# Side-chain swaps in an antibody against ribosomal protein bS20

Target, bacterial small ribosomal subunit protein bS20: MANIKSQKKRIRQDEKKNLRNKDKKTALRTSIKAILNSESDVEKEQKDTVIKNLDRAYSNGIITKNYRDRNKSRISKL

Starting antibody Fv, numbered sequentially along each chain: VH: QITLKESGPTLVKPTQTLTLTCTVSGFSLTRYGVHWIRQPPGKALEWLGVISYDGSTDYNAAFMSRLTITKDNSKNQVVLTMNNMDPVDTATYYCARSLRGRNELNYWGQGTLVTVSS VL: DIQMTQSPSSLSASVGDRVTITCKASQDIEDEVAWYQQKPGKAPKLLIYDADFSHTGVPDRFSGSGYGTDFTFTISSLQPEDIATYFCQQGYSYPLTFGQGTKLEIK

Modelled complex:
């Protein structure tokens, strides 16, 4: 039987990982809304950066495929 | 300053065609879509349809057979045409602009009440 | 069509109270919900978009949360000028659909 300290450490590490993923998702959503809510022309570099971050977040399990695909489509129409 | 304003008749007889014009200012119809929404007195909002930046349209299936939305980008005008009006179509009609590339409606016209009555 | 079921239909609260209104979507709409305030005789005013982002100029006491099907709108400390009808709207797919509204009164 693994000792109680080892189990508690694992639980704390899981909680810390979940907080980091939530922060990454919030930062991504914020960057998407900033570019979509812009009244100005959006430069290709800005679009490419957000698209890259969407793909990276999907591959890291932070967002779903549908969320990524819908937001990539919106950004490409800018 | 972004504005939208609905204009057209306020009284329509049953079976007649309603034509409303939304005149926009402060943004380009080549970059933003414009939606039409109505609100019957004391009831919830009903989405009618949208004309997108590229001129493509999407209509609520409940109104699709009698609804047309067109625009003139150079005149800053979007036109709603609704055939075969009925007293149940009495409502305040709004045009609204979404956030760019989205469906949240951040700028609304003041609305115009259209009464359908004999 | 996606149904937006809003509750409660009416609510009476005191100045300073925390007010909570909910919307349930009939299917997963991710974060694609907006919240509006409508005063009598006026057009709706956008307060919250994408479930939890505040529109420009909206006071900090207004907030939203949720993902998937269950969404919450909160006024952290009710003010006298907040008397209005509040409603949600899904932006996920056409036709766009609205909740029936919550009439908020100050007692």
């Amino acid at each position: 039987m693994a000792n109680i300290k080892s189990q508690k450490k694992r639980i704390r590490q899981d909680e810390k990982k979940n907080l980091r993923n939530k922060d990454k998702k919030t930062a991504l959503r914020t960057s998407i809304k900033a570019i979509l809510n812009s009244e100005s022309d959006v430069e290709k570099e800005q679009k490419d950066t957000v698209i890259k971050n969407l793909d990276r977040a999907y591959s890291n399990g932070i967002i779903t495929k549908n969320y990524r695909d819908r937001n990539k489509s919106r950004i490409s129409k800018l | 300053q972004i504005t939208l304003k609905e204009s057209g008749p306020t009284l329509v007889k049953p079976t007649q065609t309603l034509t409303l014009t939304c005149t926009v200012s402060g943004f380009s119809l080549t970059r933003y879509g414009v939606h039409w929404i109505r609100q019957p007195p004391g009831k919830a909002l009903e989405w009618l349809g949208v004309i997108s930046y590229d001129g493509s349209t999407d209509y609520n299936a409940a109104f699709m057979s009698r609804l047309t939305i067109t625009k003139d980008n150079s005149k800053n005008q979007v036109v709603l045409t609704m055939n075969n009006m009925d007293p149940v179509d009495t409502a305040t009609y709004y045009c609204a602009r979404s956030l760019r590339g989205r469906n949240e409606l951040n700028y609304w016209g003041q609305g115009t009440l259209v009464t359908v009555s004999s | 069509d996606i149904q937006m079921t809003q509750s409660p239909s009416s609510l009476s609260a005191s100045v300073g109270d925390r007010v909570t209104i909910t919307c349930k979507a009939s299917q997963d709409i991710e974060d694609e919900v907006a919240w509006y305030q409508q005063k009598p005789g006026k057009a709706p005013k956008l307060l919250i978009y994408d479930a939890d982002f505040s529109h420009t100029g909206v006071p900090d006491r207004f907030s939203g949360s949720g993902y998937g099907t269950d969404f919450t709108f909160t006024i952290s400390s009710l003010q006298p000028e907040d008397i209005a009808t509040y409603f949600c709207q899904q932006g996920y797919s056409y036709p766009l659909t609205f909740g029936q509204g919550t009439k908020l009164e100050i007692k």

All structures and binding effects here are computed predictions, not measurements.

## Heavy p.Leu99Asp; light p.Asp50Ala, p.Tyr92Ile

Problem: Starting from this baseline, what happens when CDR-H3 gains an acid, CDR-L2 loses one and CDR-L3 loses a ring?

Solution: Predicted binding is weaker, so the baseline stays. Light Asp50 forms a salt bridge with target Lys33, light Tyr92 hydrogen-bonds to target Asn66 and Arg70, and heavy Leu99 grazes target Asn37. The mutant cannot be placed reliably, but losing the light-chain carboxylate and hydroxyl may matter.

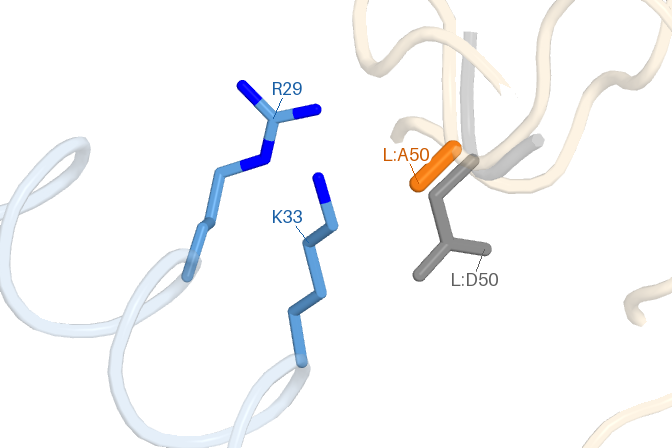
Light p.Asp50Ala is shown with the old side chain gray, the new one orange, and target Arg29 and Lys33 blue. The close-ups each come from a single predicted structure, whose polar contacts are dashed; a bond that most other predictions lack is treated as absent in the text.

## Heavy p.Tyr32Phe, p.Ser98Pro, p.Leu99Pro

Problem: What follows from removing a CDR-H1 hydroxyl and putting two prolines into CDR-H3?

Solution: The predicted effect is negative, and the swaps are dropped. Phenylalanine cannot reproduce heavy Tyr32's hydrogen bond to target Glu39. Heavy Ser98 and Leu99 offer little contact, but consecutive prolines might distort their loop. No dependable model separates these possibilities.

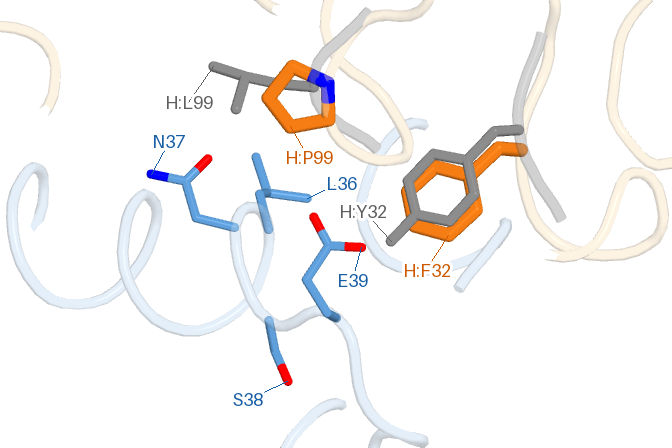
Heavy p.Tyr32Phe and p.Leu99Pro appear beside target Asn37 and Glu39.

## Heavy p.Leu99Tyr

Problem: How does an aromatic ring fare at this CDR-H3 position?

Solution: Predicted affinity increases, making this the baseline. Leucine only brushes target Asn37, whereas tyrosine rests against Asn37 and Glu39. Hydrogen bonds also appear from heavy Tyr32 to the target Glu39 backbone and from heavy Arg102 to target Asn37. The longer, flatter side chain probably covers this target loop better.

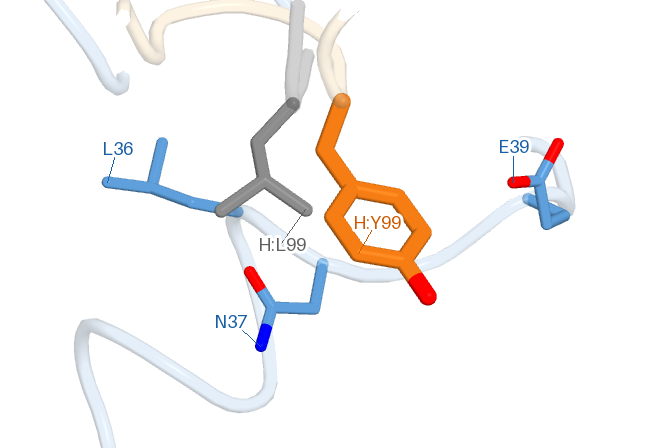
Heavy p.Leu99Tyr is drawn with target Leu36, Asn37 and Glu39.

## Heavy p.Arg31Lys, p.Arg100Leu; light p.Tyr49Phe

Problem: What if arginines in CDR-H1 and CDR-H3 are replaced and a framework hydroxyl is removed?

Solution: A large predicted loss leaves the baseline unchanged. Heavy Arg31 pairs with target Asp41, heavy Arg100 hydrogen-bonds to the target Ser40 backbone, and light Tyr49 to target Asn37. The mutant's placement is uncertain. Lysine keeps the charge, but leucine and phenylalanine lack side-chain donors, a plausible cost.

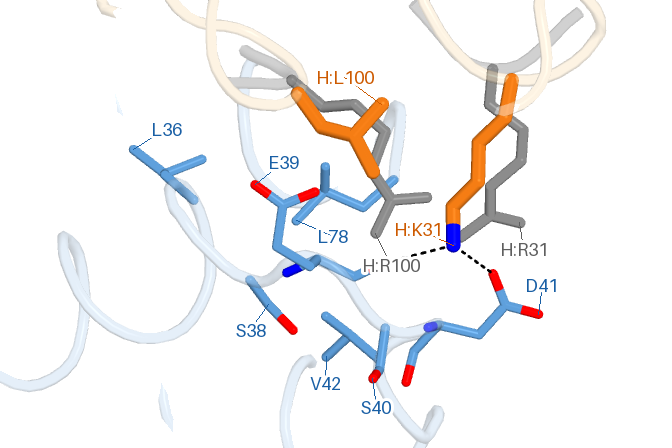
Heavy p.Arg100Leu and p.Arg31Lys appear with target Ser40, Asp41 and Leu78.

## Heavy p.Tyr32Phe, p.Gly101Leu, p.Arg102His

Problem: How does phenylalanine in CDR-H1 combine with leucine and histidine in CDR-H3?

Solution: The combination is predicted to be beneficial and becomes the baseline. Heavy Leu101 keeps glycine's backbone hydrogen bond to target Arg74 and adds packing against Arg74, Lys77 and Leu78, whose hydrocarbon portions suit leucine. Heavy Phe32 trades hydrogen bonding for packing on target Glu39. Heavy His102 gives up target Leu36 but rests on Lys33, where arginine brought a like charge. No swap can be credited alone.

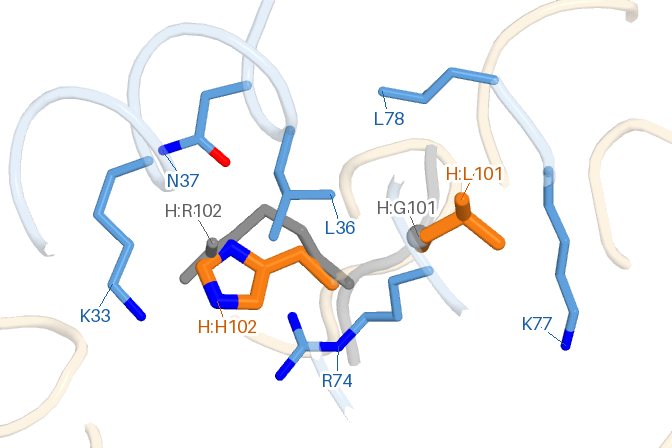
Heavy p.Arg102His and p.Gly101Leu are shown with target Lys33, Arg74, Lys77 and Leu78.

## Heavy p.Arg31Thr, p.Tyr53Arg; light p.Asp52Ala

Problem: What results when CDR-H1 and CDR-L2 each lose a charge and CDR-H2 gains one?

Solution: Predicted affinity decreases sharply, and the baseline stands. The swaps remove the salt-bridging groups of heavy Arg31, paired with target Asp41, and light Asp52, paired with target Arg29. Arginine replacing heavy Tyr53, which skims target Lys77, might add repulsion, although no trustworthy structure emerges.

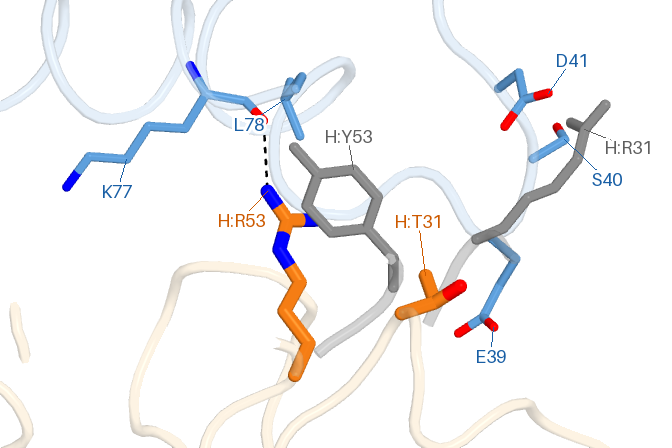
Heavy p.Arg31Thr and p.Tyr53Arg appear with target Asp41 and Lys77.

## Heavy p.Tyr99Pro, p.Leu101Gly; light p.Leu96Pro

Problem: What do two smaller CDR-H3 residues and a CDR-L3 proline do?

Solution: They are predicted to be deleterious together and are not kept. Heavy Gly101 retains the backbone bond to target Arg74 but loses leucine's packing on Arg74, Lys77 and Leu78, a likely contributor. Heavy Pro99 still meets target Asn37, and light position 96 has no lasting target contact either way.

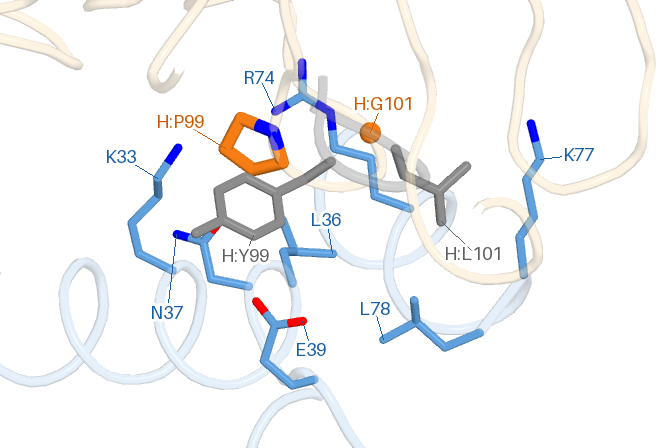
Heavy p.Leu101Gly and p.Tyr99Pro are drawn with target Asn37, Arg74, Lys77 and Leu78.

## Heavy p.Arg97Asn; light p.Asp50Gly, p.Asp52Glu

Problem: What if CDR-H3 loses a base while CDR-L2 loses one acid and lengthens another?

Solution: Predicted binding is much weaker, so the baseline remains. Salt bridges vanish between heavy Arg97 and target Glu39, and between light Asp50 and target Lys33. Light Glu52 preserves the bridge to target Arg29, making the two neutralizing swaps the likelier causes.

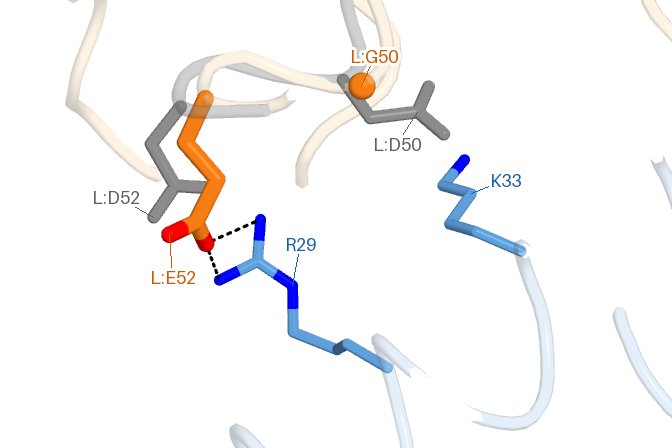
Light p.Asp50Gly and p.Asp52Glu appear beside target Arg29 and Lys33.

## Heavy p.His102Arg; light p.Tyr94Leu, p.Leu96Pro

Problem: How does restoring this CDR-H3 arginine fare alongside two CDR-L3 swaps?

Solution: The predicted effect is positive, and all three enter the baseline. Heavy Arg102 packs against target Leu36, replacing histidine's contacts with Lys33 and Asn37, despite nearby positive charges on target Lys33 and Arg74. Neither light position steadily touches the target before or after. The contacts do not clearly explain the result.

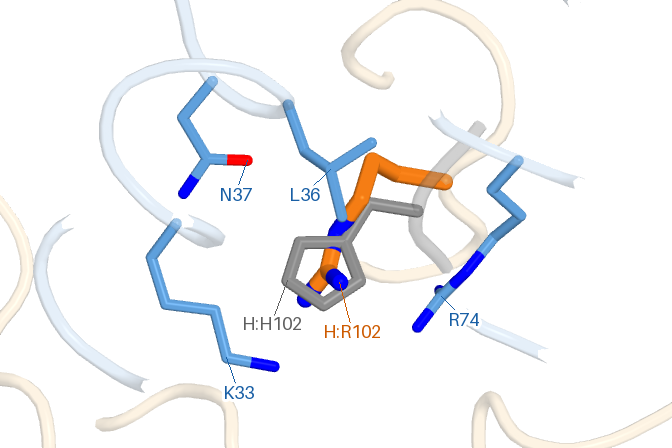
Heavy p.His102Arg is shown among target Lys33, Leu36, Asn37 and Arg74.

## Light p.Glu30Met, p.Phe53Asp, p.Tyr92Trp

Problem: What happens when CDR-L1 loses an acid, CDR-L2 gains one and a CDR-L3 ring grows?

Solution: The predicted effect is strongly negative, and the mutant is discarded. Light Met30 keeps glutamate's packing but loses its salt bridge to target Arg70, against which light Trp92 still lies. Light Asp53 gives up phenylalanine's packing on target Arg29 and Thr30. It bridges to target Lys33, but light Asp50 loses that same pairing, so the extra acid may add little.

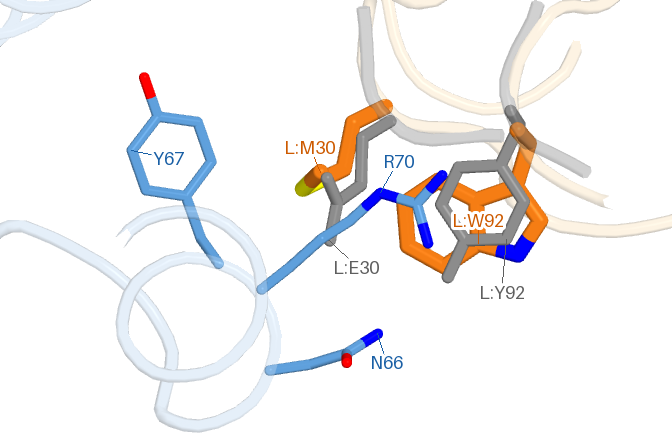
Light p.Glu30Met and p.Tyr92Trp appear with target Asn66, Tyr67 and Arg70.

## Heavy p.Arg102Tyr

Problem: What does a neutral aromatic do in place of this CDR-H3 arginine?

Solution: Predicted affinity decreases, so arginine stays. Tyrosine keeps the packing on target Leu36, removes the like charge near target Lys33 and Arg74, and hydrogen-bonds to both. Light Glu30 stops packing on target Arg70, but the favorable-looking local contacts do not explain the outcome.

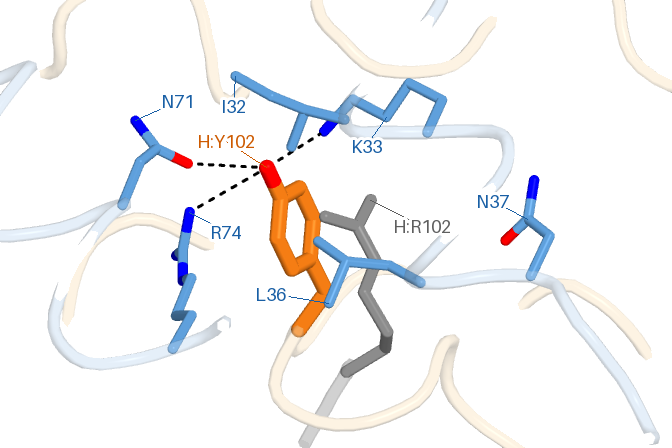
Heavy p.Arg102Tyr is drawn with target Lys33, Leu36 and Arg74.

## Heavy p.Arg97Glu, p.Tyr99Leu; light p.Glu32Asn

Problem: What comes of reversing a charge and restoring leucine in CDR-H3 while neutralizing a CDR-L1 acid?

Solution: The predicted loss is large, and nothing carries forward. Glutamate at heavy 97 could repel target Glu39, arginine's salt-bridge partner. Also gone are heavy Tyr99's ring, which covers target Asn37 through Glu39, and light Glu32's charge, which pairs with target Arg70 and Arg74. The new contacts cannot be modelled reliably.

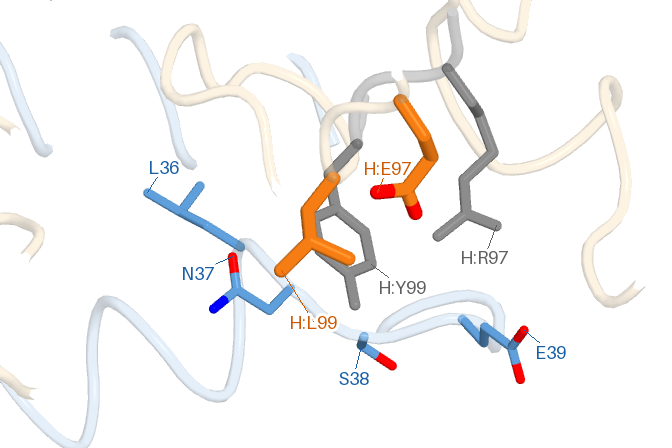
Heavy p.Tyr99Leu and p.Arg97Glu appear beside target Asn37, Ser38 and Glu39.

## Heavy p.Ser52Asp, p.Thr57Lys, p.Glu104Gln

Problem: What if CDR-H2 gains opposite charges and a CDR-H3 acid becomes an amide?

Solution: Predicted binding is stronger, giving a new baseline. None of the new residues holds a target contact, and previously only heavy Glu104 grazed target Asn37. Elsewhere, heavy Tyr53 and Arg100 gain hydrogen bonds to the backbones of target Lys77 and Ser40, respectively, while heavy Leu101 loses some packing. The effect may be indirect.

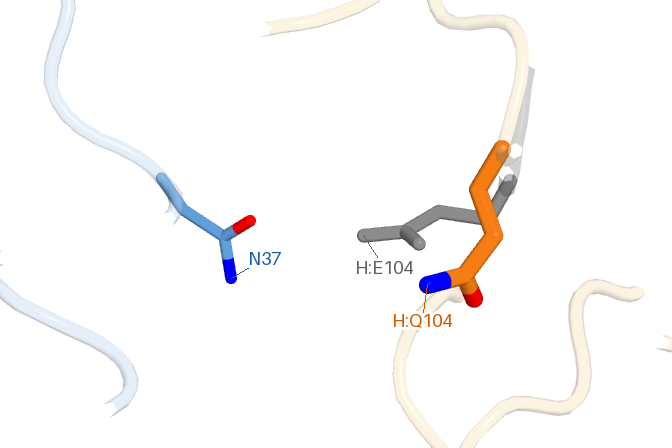
Heavy p.Glu104Gln is shown with target Asn37.

## Heavy p.Leu101Arg; light p.Asp31Ser, p.Tyr49Arg

Problem: How do arginines in CDR-H3 and the light framework combine with a CDR-L1 serine?

Solution: They are predicted to be highly deleterious, so the baseline holds. Heavy Leu101 rests on target Lys77, light Tyr49 on target Asn37, and light Asp31 pairs with target Arg29 and Lys33. The mutant has no convincing placement, perhaps because a more positive binder repels this basic surface.

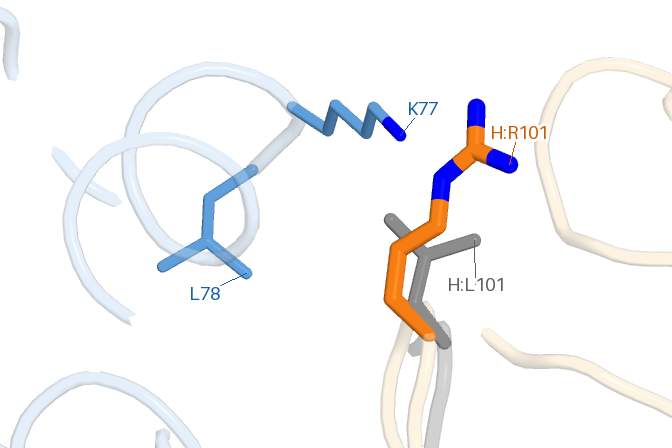
Heavy p.Leu101Arg appears beside target Lys77 and Leu78.

## Light p.Asp31Thr, p.Asp50Thr, p.Tyr92Ser

Problem: What does a small hydroxyl side chain in each light CDR do?

Solution: Predicted affinity decreases greatly, and the swaps are dropped. The binder shifts: light positions 31 and 50 leave target Arg29 and Lys33 for Arg74, forming no salt bridges, and light Ser92 lacks tyrosine's contacts with target Asn66 and Arg70. The original residues probably help fix the orientation.

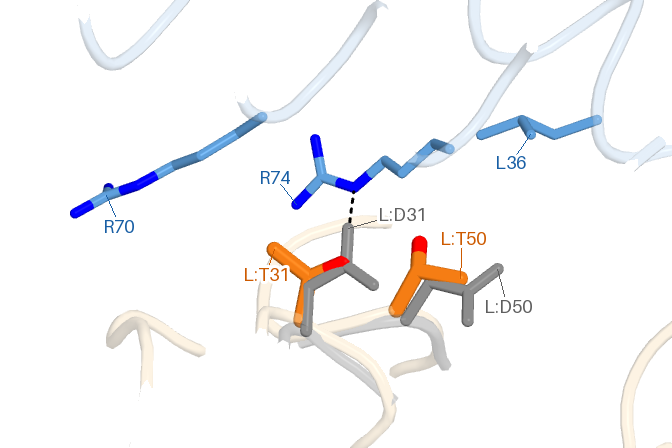
Light p.Asp50Thr and p.Asp31Thr appear with target Leu36, Arg70 and Arg74, with the old binder superimposed on the new pose.

## Heavy p.Arg97Phe, p.Tyr99Ala; light p.Phe53Trp

Problem: What follows from two nonpolar CDR-H3 replacements and a larger CDR-L2 ring?

Solution: Predicted binding is far weaker, and the baseline is retained. Phenylalanine cannot replace heavy Arg97's salt bridge to target Glu39, and alanine probably cannot span target Asn37 through Glu39 like heavy Tyr99. Without a dependable structure, it is unclear whether tryptophan fits where light Phe53 meets target Arg29 and Lys33.

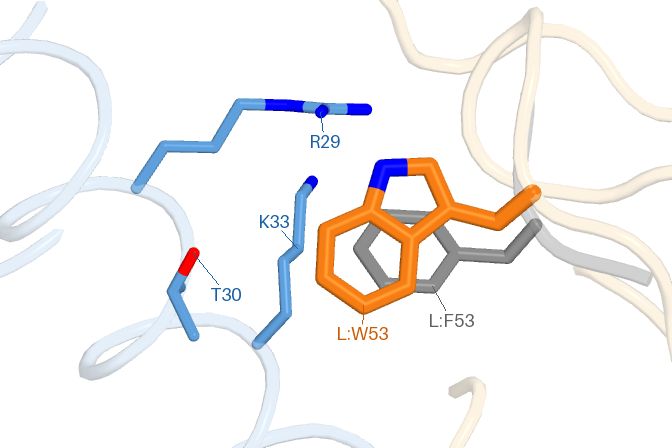
Light p.Phe53Trp appears with target Arg29, Thr30 and Lys33, with the mutant superimposed on the baseline pose.

## The resulting design

The best design carries heavy p.Tyr32Phe, p.Ser52Asp, p.Thr57Lys, p.Leu99Tyr, p.Gly101Leu and p.Glu104Gln, plus light p.Tyr94Leu and p.Leu96Pro. It shows a large predicted gain over the start, with a confidently modelled interface.

Its sequence: VH: QITLKESGPTLVKPTQTLTLTCTVSGFSLTRFGVHWIRQPPGKALEWLGVIDYDGSKDYNAAFMSRLTITKDNSKNQVVLTMNNMDPVDTATYYCARSYRLRNQLNYWGQGTLVTVSS VL: DIQMTQSPSSLSASVGDRVTITCKASQDIEDEVAWYQQKPGKAPKLLIYDADFSHTGVPDRFSGSGYGTDFTFTISSLQPEDIATYFCQQGYSLPPTFGQGTKLEIK

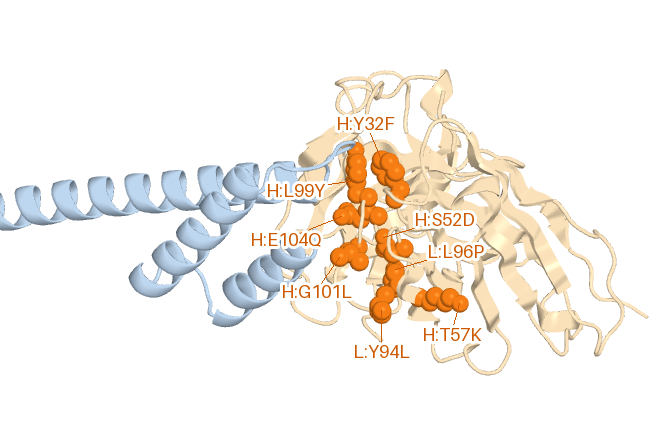
The whole complex shows the target in pale blue, the binder in pale orange, and side chains differing from the start as orange spheres.

## What this target wants from a binder

The predictions favor acids at light 30, 31, 32, 50 and 52, facing Arg29, Lys33, Arg70 and Arg74 on the target's helices, with aromatics at light 49, 53 and 92 packing alongside. The target's acidic loop calls for the opposite charge: arginines at heavy 31 and 97, facing target Asp41 and Glu39.

In CDR-H3, they favor heavy Tyr99 across target Asn37 through Glu39, heavy Arg100 at the target Ser40 backbone, heavy Leu101 against target Lys77, and heavy Arg102 on target Leu36. Only tyrosine over leucine at heavy 99 and arginine over tyrosine at heavy 102 rest on single swaps; the other preferences are inferred from combinations.

The predictions argue against removing salt bridges, shrinking the packing residues, or adding further positive charge opposite the basic helices.